# A nanobody against a rhodanese domain-containing protein

The target, a rhodanese domain-containing protein from Pseudomonadota: MIDEKTPQETWLQLKSDVNAILIDVRTPQEWDRIGYPDLLSLGKDVVRVSVQNIVGERNDKFVLDLKAAGIQPEQKLYFICRSGKRSLLAADLAQQAGFHNVINVTDGFEGPADQTGNTGTIAGWLAEKLPAIQPI

The starting nanobody, numbered sequentially along its chain: EVQLVESGGGLVQPGGSLRLSCTTSTSLFSFKKLGWYRQAPGKQRELVASIIGETKTKYADSMKGRFTISRDNARNTVFLEMNNLTTEDTAVYYCNAISPITEWYSRSYWGQGTQVTVSS

Structure prediction before any mutation:
């Protein structure tokens, strides 16, 4: 069973727990065009490791990439993506590989699109107005 | 391992100029992207300028024409030339470098920041 936390709950945990790590599993295209979480005020930085590419092909080295990023099994790992689906997959992959403290961030960075097609307005990191790196 | 050190910030009057420097502990050729970001009090951190590869530059619209990013490969240094400064440019300025580690993982490095204050 993968635990789930909202973006606000995740922020509070990242602030209070030195061993809490945020991992953004979106694509480089999404990071460049949309932005990503800004953890500077917490003395941290988001770890960015894609779990799949823009055409949906899985990163077969995902667990190896987590290890290359220096992530330790005892750390508390919060996985975030656009809306919560890819990050749930990422959390499950990490748990199967022996990372025991895994959490899925619900609603993700952008959340669902509203009726006009805009994201970041209904739910998620952006809608909760948490700190983010702004693209252009 | 990799360290980025900003310098050149300070107090300047409106209309003035500053040159920020970011010296890296490794060759600039090890990075795919280099950039400057800033954060004013109460604001989100925003892109100021970036270089992709050696020559492809990008600027936020409000900085275009006033700010210039460049790199000195021999000195492992990235510069931000800032001209015609206004109080709206008051912020902490951060150097950023992106190193490709694997096909799917790129490591981001940040400096500690340098304060720029534009005040009469």
């Amino acid at each position: 069973m993968i635990d789930e936390k909202t973006p606000q709950e995740t922020w509070l945990q990242l602030k209070s727990d030195v061993n809490a790590i945020l991992i953004d599993v979106r694509t480089p295209q999404e990071w460049d065009r949309i932005g990503y979480p800004d953890l500077l005020s917490l003395g941290k930085d988001v770890v960015r490791v894609s779990v799949q590419n823009i055409v949906g092909e899985r990163n077969d080295k995902f667990v190896l990439d987590l290890k290359a990023a220096g992530i330790q099994p005892e750390q508390k790992l919060y996985f975030i993506c656009r809306s919560g689906k890819r990050s749930l997959l990422a959390a499950d992959l990490a748990q199967q590989a022996g990372f025991h403290n895994v959490i899925n961030v619900t609603d993700g960075f952008e959340g669902p699109a509203d009726q006009t097609g805009n994201t970041g307005t209904i739910a998620g990191w952006l809608a909760e107005k948490l700190p983010a790196i702004q693209p252009i | 391992e990799v360290q980025l050190v900003e310098s050149g910030g300070g107090l300047v009057q409106p209309g003035g100029s500053l040159r920020l420097s970011c010296t890296t502990s490794t060759s600039l050729f090890s990075f795919k992207k280099l950039g400057w970001y800033r954060q004013a009090p109460g604001k989100q951190r925003e892109l100021v300028a970036s270089i992709i590869g050696e020559t492809k530059t990008k600027y936020a619209d409000s900085m275009k024409g006033r700010f210039t990013i460049s790199r000195d490969n021999a000195r492992n240094t990235v510069f931000l030339e800032m001209n015609n400064l206004t109080t709206e440019d008051t912020a902490v300025y951060y150097c950023n470098a992106i190193s490709p580690i694997t096909e799917w993982y790129s490591r981001s490095y940040w400096g500690q920041g340098t304060q720029v204050t534009v005040s009469s």

Nothing here is measured in a lab: every structure is a computer prediction, and each outcome is judged from the predicted interface.

## CDR3 near the target's D65 and W31

Q: Y105, in the binder's CDR3, rests against target V49, D65, A68 and A69. What does Y105W do?

A: The mutant ranks lower than its parent, the starting design. Tryptophan keeps those neighbours and adds a hydrogen bond to target D65, but binder K33 loses its salt bridge with target D32, and some framework packing goes too. The larger ring may fit only at a cost elsewhere.

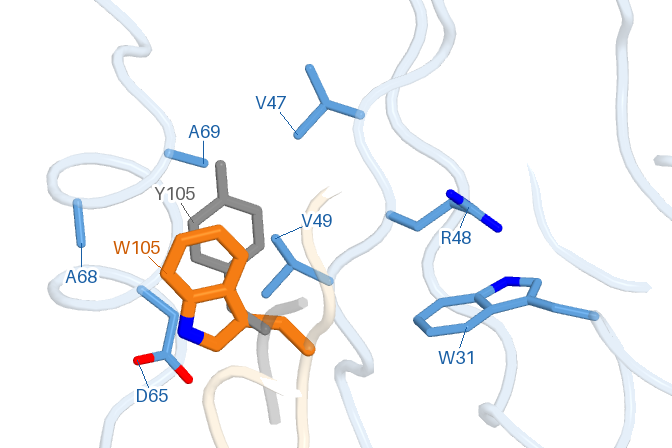
Y105W is shown near target V49, D65, A68 and A69, with the old side chain gray, the new one orange and target residues blue. Only one of the repeated predictions is pictured each time, with dashes for its possible hydrogen bonds; a bond that most other predictions lack is treated as absent in the text.

Q: What about Y105R, which offers the same target patch a positive charge?

A: This swap is predicted to diminish binding. Arginine covers the same residues without forming a salt bridge to target D65, and binder T102 loses contact with that aspartate. A flexible, charged chain probably suits this largely nonpolar patch less well than tyrosine.

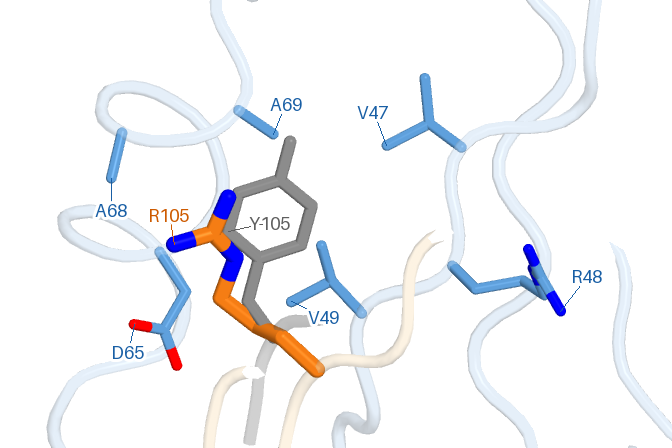
Y105R is shown with target V49, D65, A68 and A69.

Q: Binder S106 only grazes target R48. How does S106F fare?

A: It is predicted to be tolerated, ranking about level with the parent, which stays in place. The ring lies against target P28 and W31, and the backbone hydrogen-bonds to that of target R48. There is evidently room here, but filling it brings no clear gain.

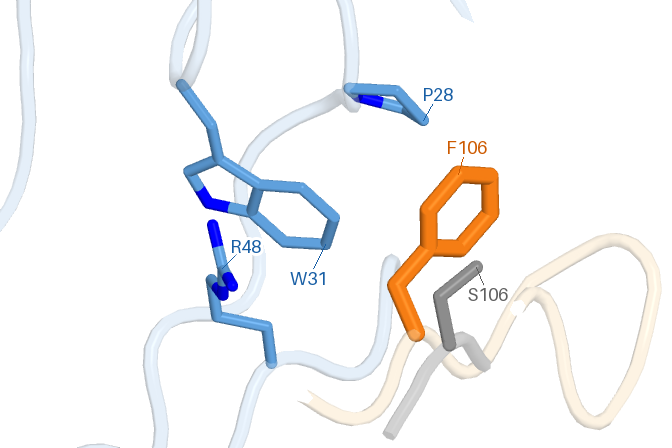
S106F is shown with target P28, W31 and R48.

## CDR3 and CDR2 around the target's R48

Q: Binder W104 nestles among target S50, Q52, N53, R58 and N59. Binder S106 brushes target R48, S108 hydrogen-bonds to it, and R107 has no lasting partner. What follows from W104D, S106Q, R107I and S108Y together?

A: The mutant comes out far behind, and the prediction cannot place it reliably on the target. Trading a large, well-surrounded ring for a small acid is a plausible cause, although no swap is isolated.

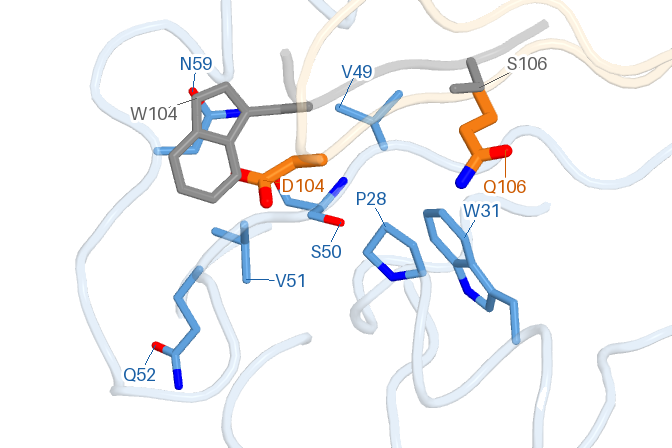
W104D and S106Q are laid onto the parent's pose near target P28, W31, S50, Q52 and N59.

Q: Y59, in the binder's CDR2, skims target I136. What if Y59A joins Y105R, S106W and S108R, which alter the residues facing the target's D65 patch and R48?

A: The set is predicted to be very damaging. Binder W106 reaches target P28 and D32, while binder R108 hydrogen-bonds to target Y36 but sits close to the positive target R48. The framework also loses hydrogen bonds to target A132 and Q134. Charge repulsion may add to the cost Y105R already shows alone.

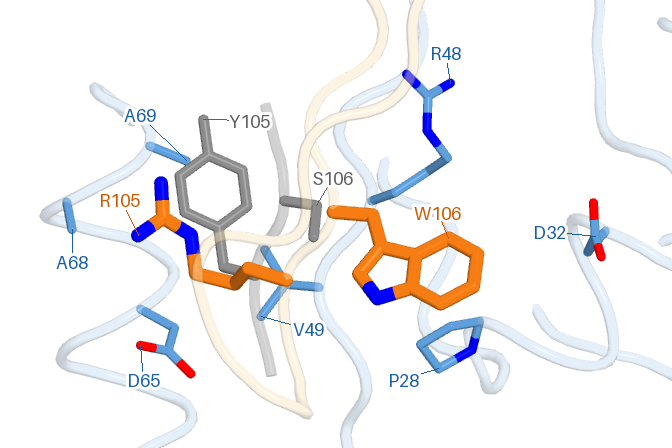
Y105R and S106W are shown with target P28, D32, V49, D65 and A68.

Q: Of binder Y59, Y105, S106 and R107, only Y105 has substantial contact, at the target's D65 patch. How do Y59R, Y105D, S106D and R107L do?

A: They rank far lower, with no dependable binding arrangement. An aspartate at binder 105 would give up the ring and face the target's own acidic D65, which may be part of the trouble.

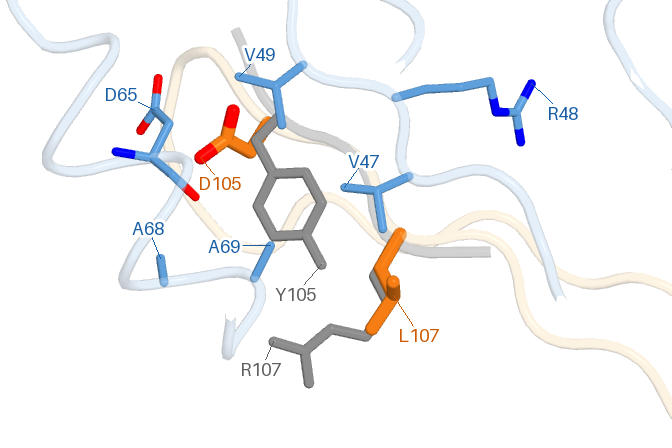
Y105D and R107L are laid onto the parent's pose near target V49, D65, A68 and A69.

Q: Binder K58 leans on target I136, I98 and S106 lightly touch target R48, and Y105 covers the D65 patch. What comes of K58D, I98V, Y105H and S106G?

A: Predicted binding drops sharply, and the docking is uncertain. An acid near the target's C terminus, a smaller ring and a looser loop could each contribute.

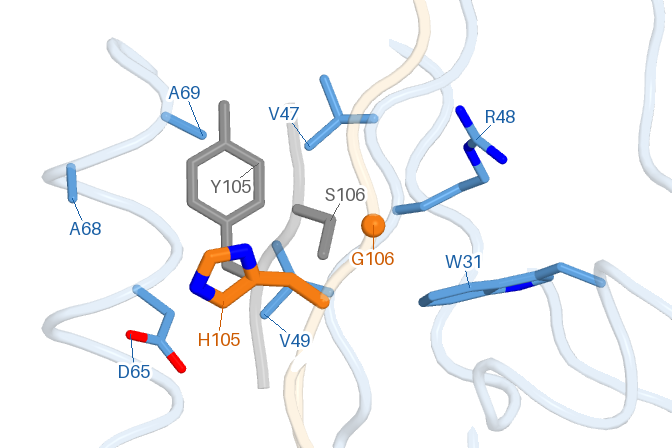
Y105H and S106G are shown with target W31, R48, V49 and D65.

Q: And Y59F, I98T, Y105R and S108Q, which change the binder's light contacts with target I136 and R48, its ring by target D65 and its hydrogen bond to R48?

A: This mutant falls well behind. Binder R105 hydrogen-bonds to the backbone of target A68 and binder Q108 lies against target R48, but the framework loses contacts with target Q134 and I136. Y105R is a suspect, given its result alone.

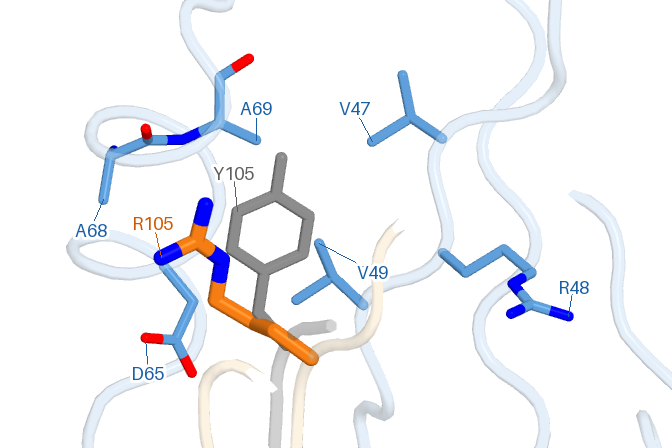
Y105R is shown with target V49, D65, A68 and A69.

## CDR3 from the target's Y36 to P28

Q: Binder S108 hydrogen-bonds to target R48. What does S108Q do by itself?

A: It is predicted to boost binding, and this mutant becomes the parent. Glutamine keeps the bond to target R48, adds hydrogen bonds to target Y36 and D45, and rests against the Y36 ring. Its longer, neutral side chain apparently reaches partners that serine cannot. The previous mutant's loss therefore probably comes from its other swaps or their combination.

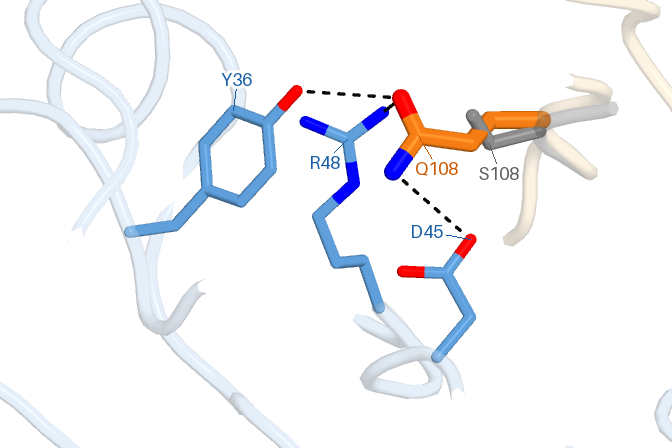
S108Q is shown with target Y36, D45 and R48.

Q: Binder I101 has no consistent contact with the target. What is the effect of I101P?

A: The swap ranks much lower. Proline meets target P28 and the nanobody shifts, gaining contacts with target I136 while framework Q44 and R45 lose hydrogen bonds to target A132 and Q134. Proline restricts the backbone, so it may steer the loop into a position that suits this parent poorly.

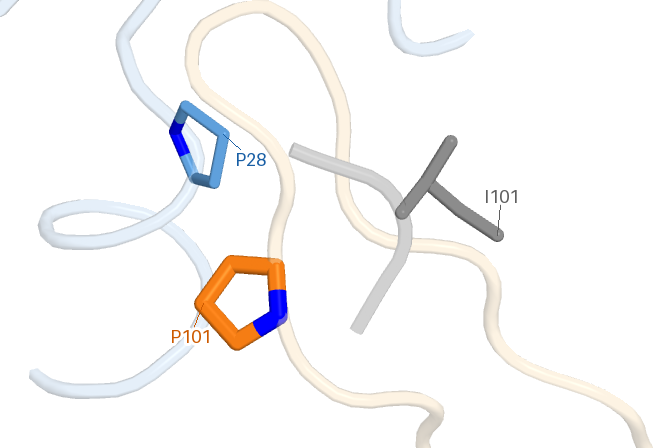
I101P is shown by target P28, with the old binder laid onto the new pose.

Q: Binder I98 grazes target R48, W104 fills the site around target Q52 and N59, and Y105 lies by target D65. How do I98Y, W104Y and Y105R turn out?

A: Together they are predicted to be strongly damaging. Binder Y104 keeps the tryptophan's neighbours and hydrogen-bonds to the backbone of target E57 and R58. Binder R105 forms a salt bridge with target D65 but leaves the nonpolar residues beside it, and binder E103 ends up near the like-charged target E57. Those changes, plus lost framework bonds to target Q134, may outweigh the gains.

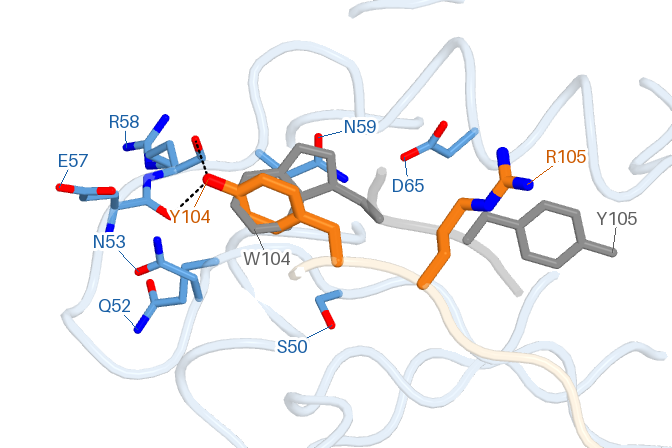
W104Y and Y105R are shown with target S50, Q52, E57, R58, N59 and D65.

Q: Binder S106 still just brushes target R48. What about S106N?

A: The mutant comes out far behind. Asparagine makes only glancing contact with target P28 and R48, and the contacts do not explain so large a drop.

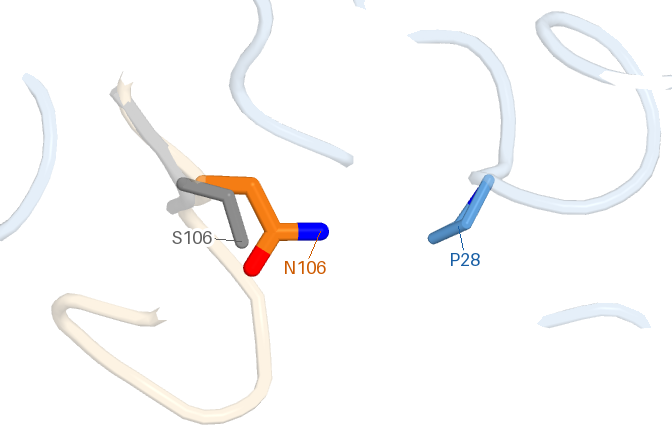
S106N is shown near target P28.

Q: Binder T102 hydrogen-bonds to target D65, with Y105 alongside and W104 against target S50 and N59. What do T102S, W104Y and Y105P bring?

A: They greatly diminish predicted binding, leaving no trustworthy placement. Proline at binder 105 removes the ring and may distort the backbone beside position 104, though the swaps cannot be separated.

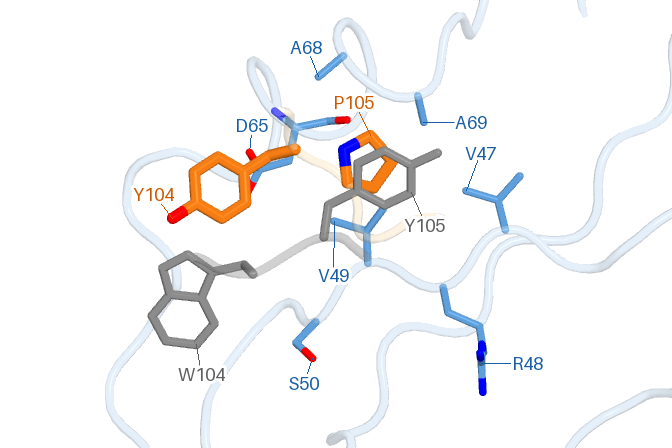
W104Y and Y105P are laid onto the parent's pose near target V49, S50, D65 and A68.

Q: Binder S50, in CDR2, and I101 have no firm target contacts. Binder W104 sits by target Q52 and N59, and Q108 hydrogen-bonds to target Y36, D45 and R48. What happens with S50G, I101P, W104Y and Q108I?

A: The combination is predicted to be advantageous, and all four swaps pass into the new parent. The nanobody shifts, with binder P101 against target P28, binder Y104 bonded to the backbone of target E57 and R58, and binder I108 against target Y36 and R48. Binder K33 gains hydrogen bonds to the backbone of target D32 and I136, while some framework bonds are lost. Since I101P ranks much lower alone, its companions may help accommodate the shift, but none can be singled out.

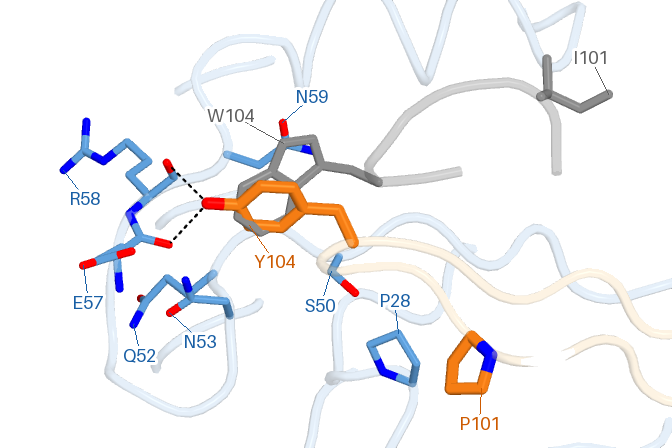
W104Y and I101P are shown with target P28, S50, Q52, E57, R58 and N59.

## CDR1 and the target's D32 and I136

Q: K33, in the binder's CDR1, now links target D32 and I136, and L34 skims I136. Binder Y104 occupies the site by target N59, while Y105 only brushes target P28, W31 and S50. How do K33Y, L34F, Y104H and Y105I fare?

A: The mutant ranks far lower, and no convincing complex emerges. Losing the lysine's salt bridge and shrinking the ring at binder 104 are both plausible causes.

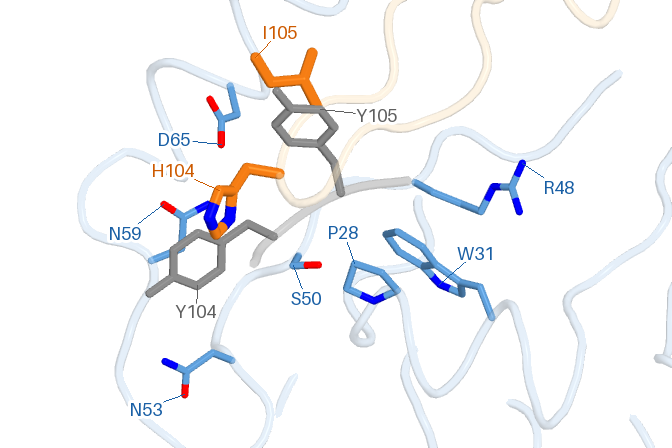
Y104H and Y105I are shown with target P28, W31, S50, N53, N59 and D65.

Q: Binder K33 pairs with target D32, I52 and more faintly N96 touch target I136, and I108 rests on target Y36 and R48. What about K33V, I52H, N96F and I108Y?

A: The prediction puts this set far behind. Binder V33, H52 and F96 all contact target I136, and binder Y108 hydrogen-bonds to target D32. However, the lysine's polar bonds are gone, as is the bond from binder K58 to target P135. Nonpolar contact seems a poor substitute for them.

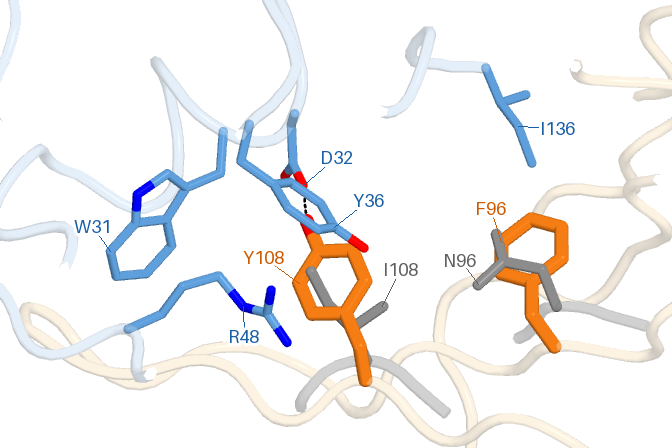
I108Y and N96F are shown with target D32, Y36, R48 and I136.

Q: Besides K33 at target D32, the binder has G50 near target I136, P101 on target P28 and I108 on target Y36 and R48. What do K33A, G50S, P101R and I108S do?

A: They are predicted to be very damaging. Binder R101 takes over the salt bridge to target D32 but lies near the positive target R33. Binder A33 and S50 touch target I136, while binder S108 hydrogen-bonds to target R48 and leaves Y36 behind. Supplying the charge from another position apparently does not make up for these changes.

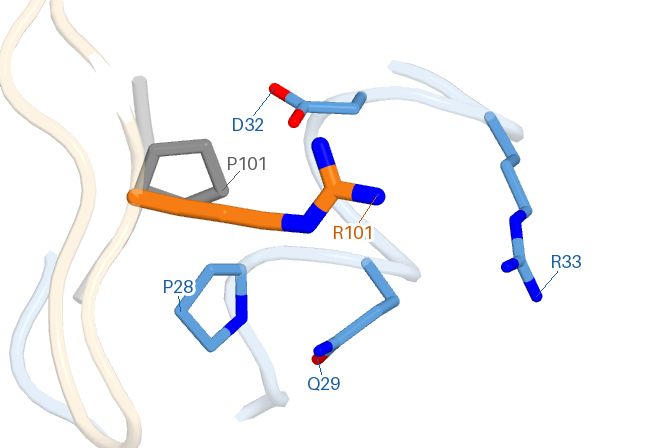
P101R is shown with target P28, Q29, D32 and R33.

## CDR3 beside the target's E57

Q: Binder E103 hydrogen-bonds to target N53 but sits near the acidic target E57. Binder S106 now rests on target W31, and I98 has no stable contact. What results from I98S, E103Q and S106N?

A: This mutant comes out ahead, and its swaps are kept. Binder Q103 hydrogen-bonds to target E57, binder N106 lies against target P28 and W31, and binder S98 stays out of contact. Binder Y105 gains a hydrogen bond to target D65, while Y104 loses some contact with target S50. Relief of charge repulsion is an appealing explanation, but it is not isolated. S106N, so costly in an earlier parent, may suit the shifted loop or simply be offset by the other swaps.

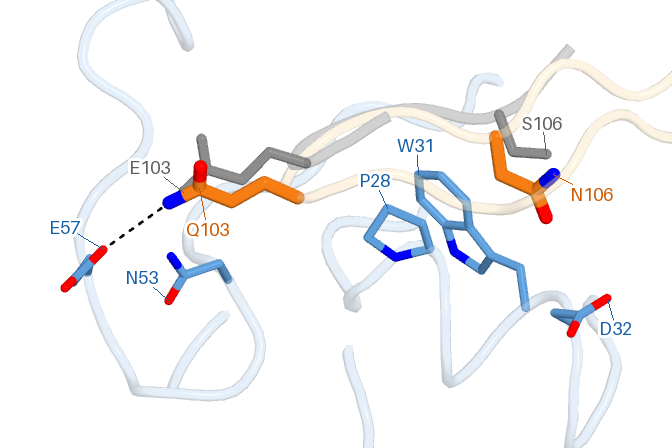
E103Q and S106N are shown with target P28, W31, N53 and E57.

## The interface as a whole

That last mutant is the best design overall, ranking far above the start with a confidently predicted interface. It differs from the start by S50G, I98S, I101P, E103Q, W104Y, S106N and S108I.

Its sequence: EVQLVESGGGLVQPGGSLRLSCTTSTSLFSFKKLGWYRQAPGKQRELVAGIIGETKTKYADSMKGRFTISRDNARNTVFLEMNNLTTEDTAVYYCNASSPPTQYYNRIYWGQGTQVTVSS

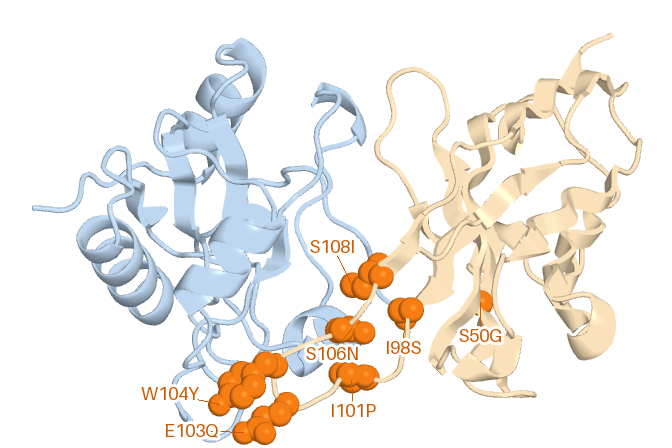
The final complex has the target in pale blue, the binder in pale orange and the side chains that differ from the start as orange spheres.

Q: What does this target want from a binder?

A: The predictions favor a large aromatic ring at binder 104, among target Q52, N53, R58 and N59, and tyrosine at binder 105, near target D65. They favor a neutral residue that reaches target Y36 and R48 from binder 108: glutamine in the original pose, or isoleucine as part of the shifted one. The best design also has a neutral amide at binder 103 beside target E57, and P101 and N106 against target P28. Those last two rank much lower as lone swaps in an earlier parent, so their value seems to depend on context.

Outside CDR3, the predictions favor keeping the positive binder K32 and K33 facing target D32, although K33 is only ever replaced alongside other swaps. The unchanged framework carries much of the rest, with binder Y37, L47 and W110 covering target I133 to I136 and binder R45 pairing with target D38.

They disfavor replacing binder Y105, shrinking the ring at 104 below tyrosine's size, and placing like charges beside target R33, R48, E57 or D65, though much of that evidence comes from combined swaps. An added local contact is no guarantee of better predicted binding, especially when contacts elsewhere give way.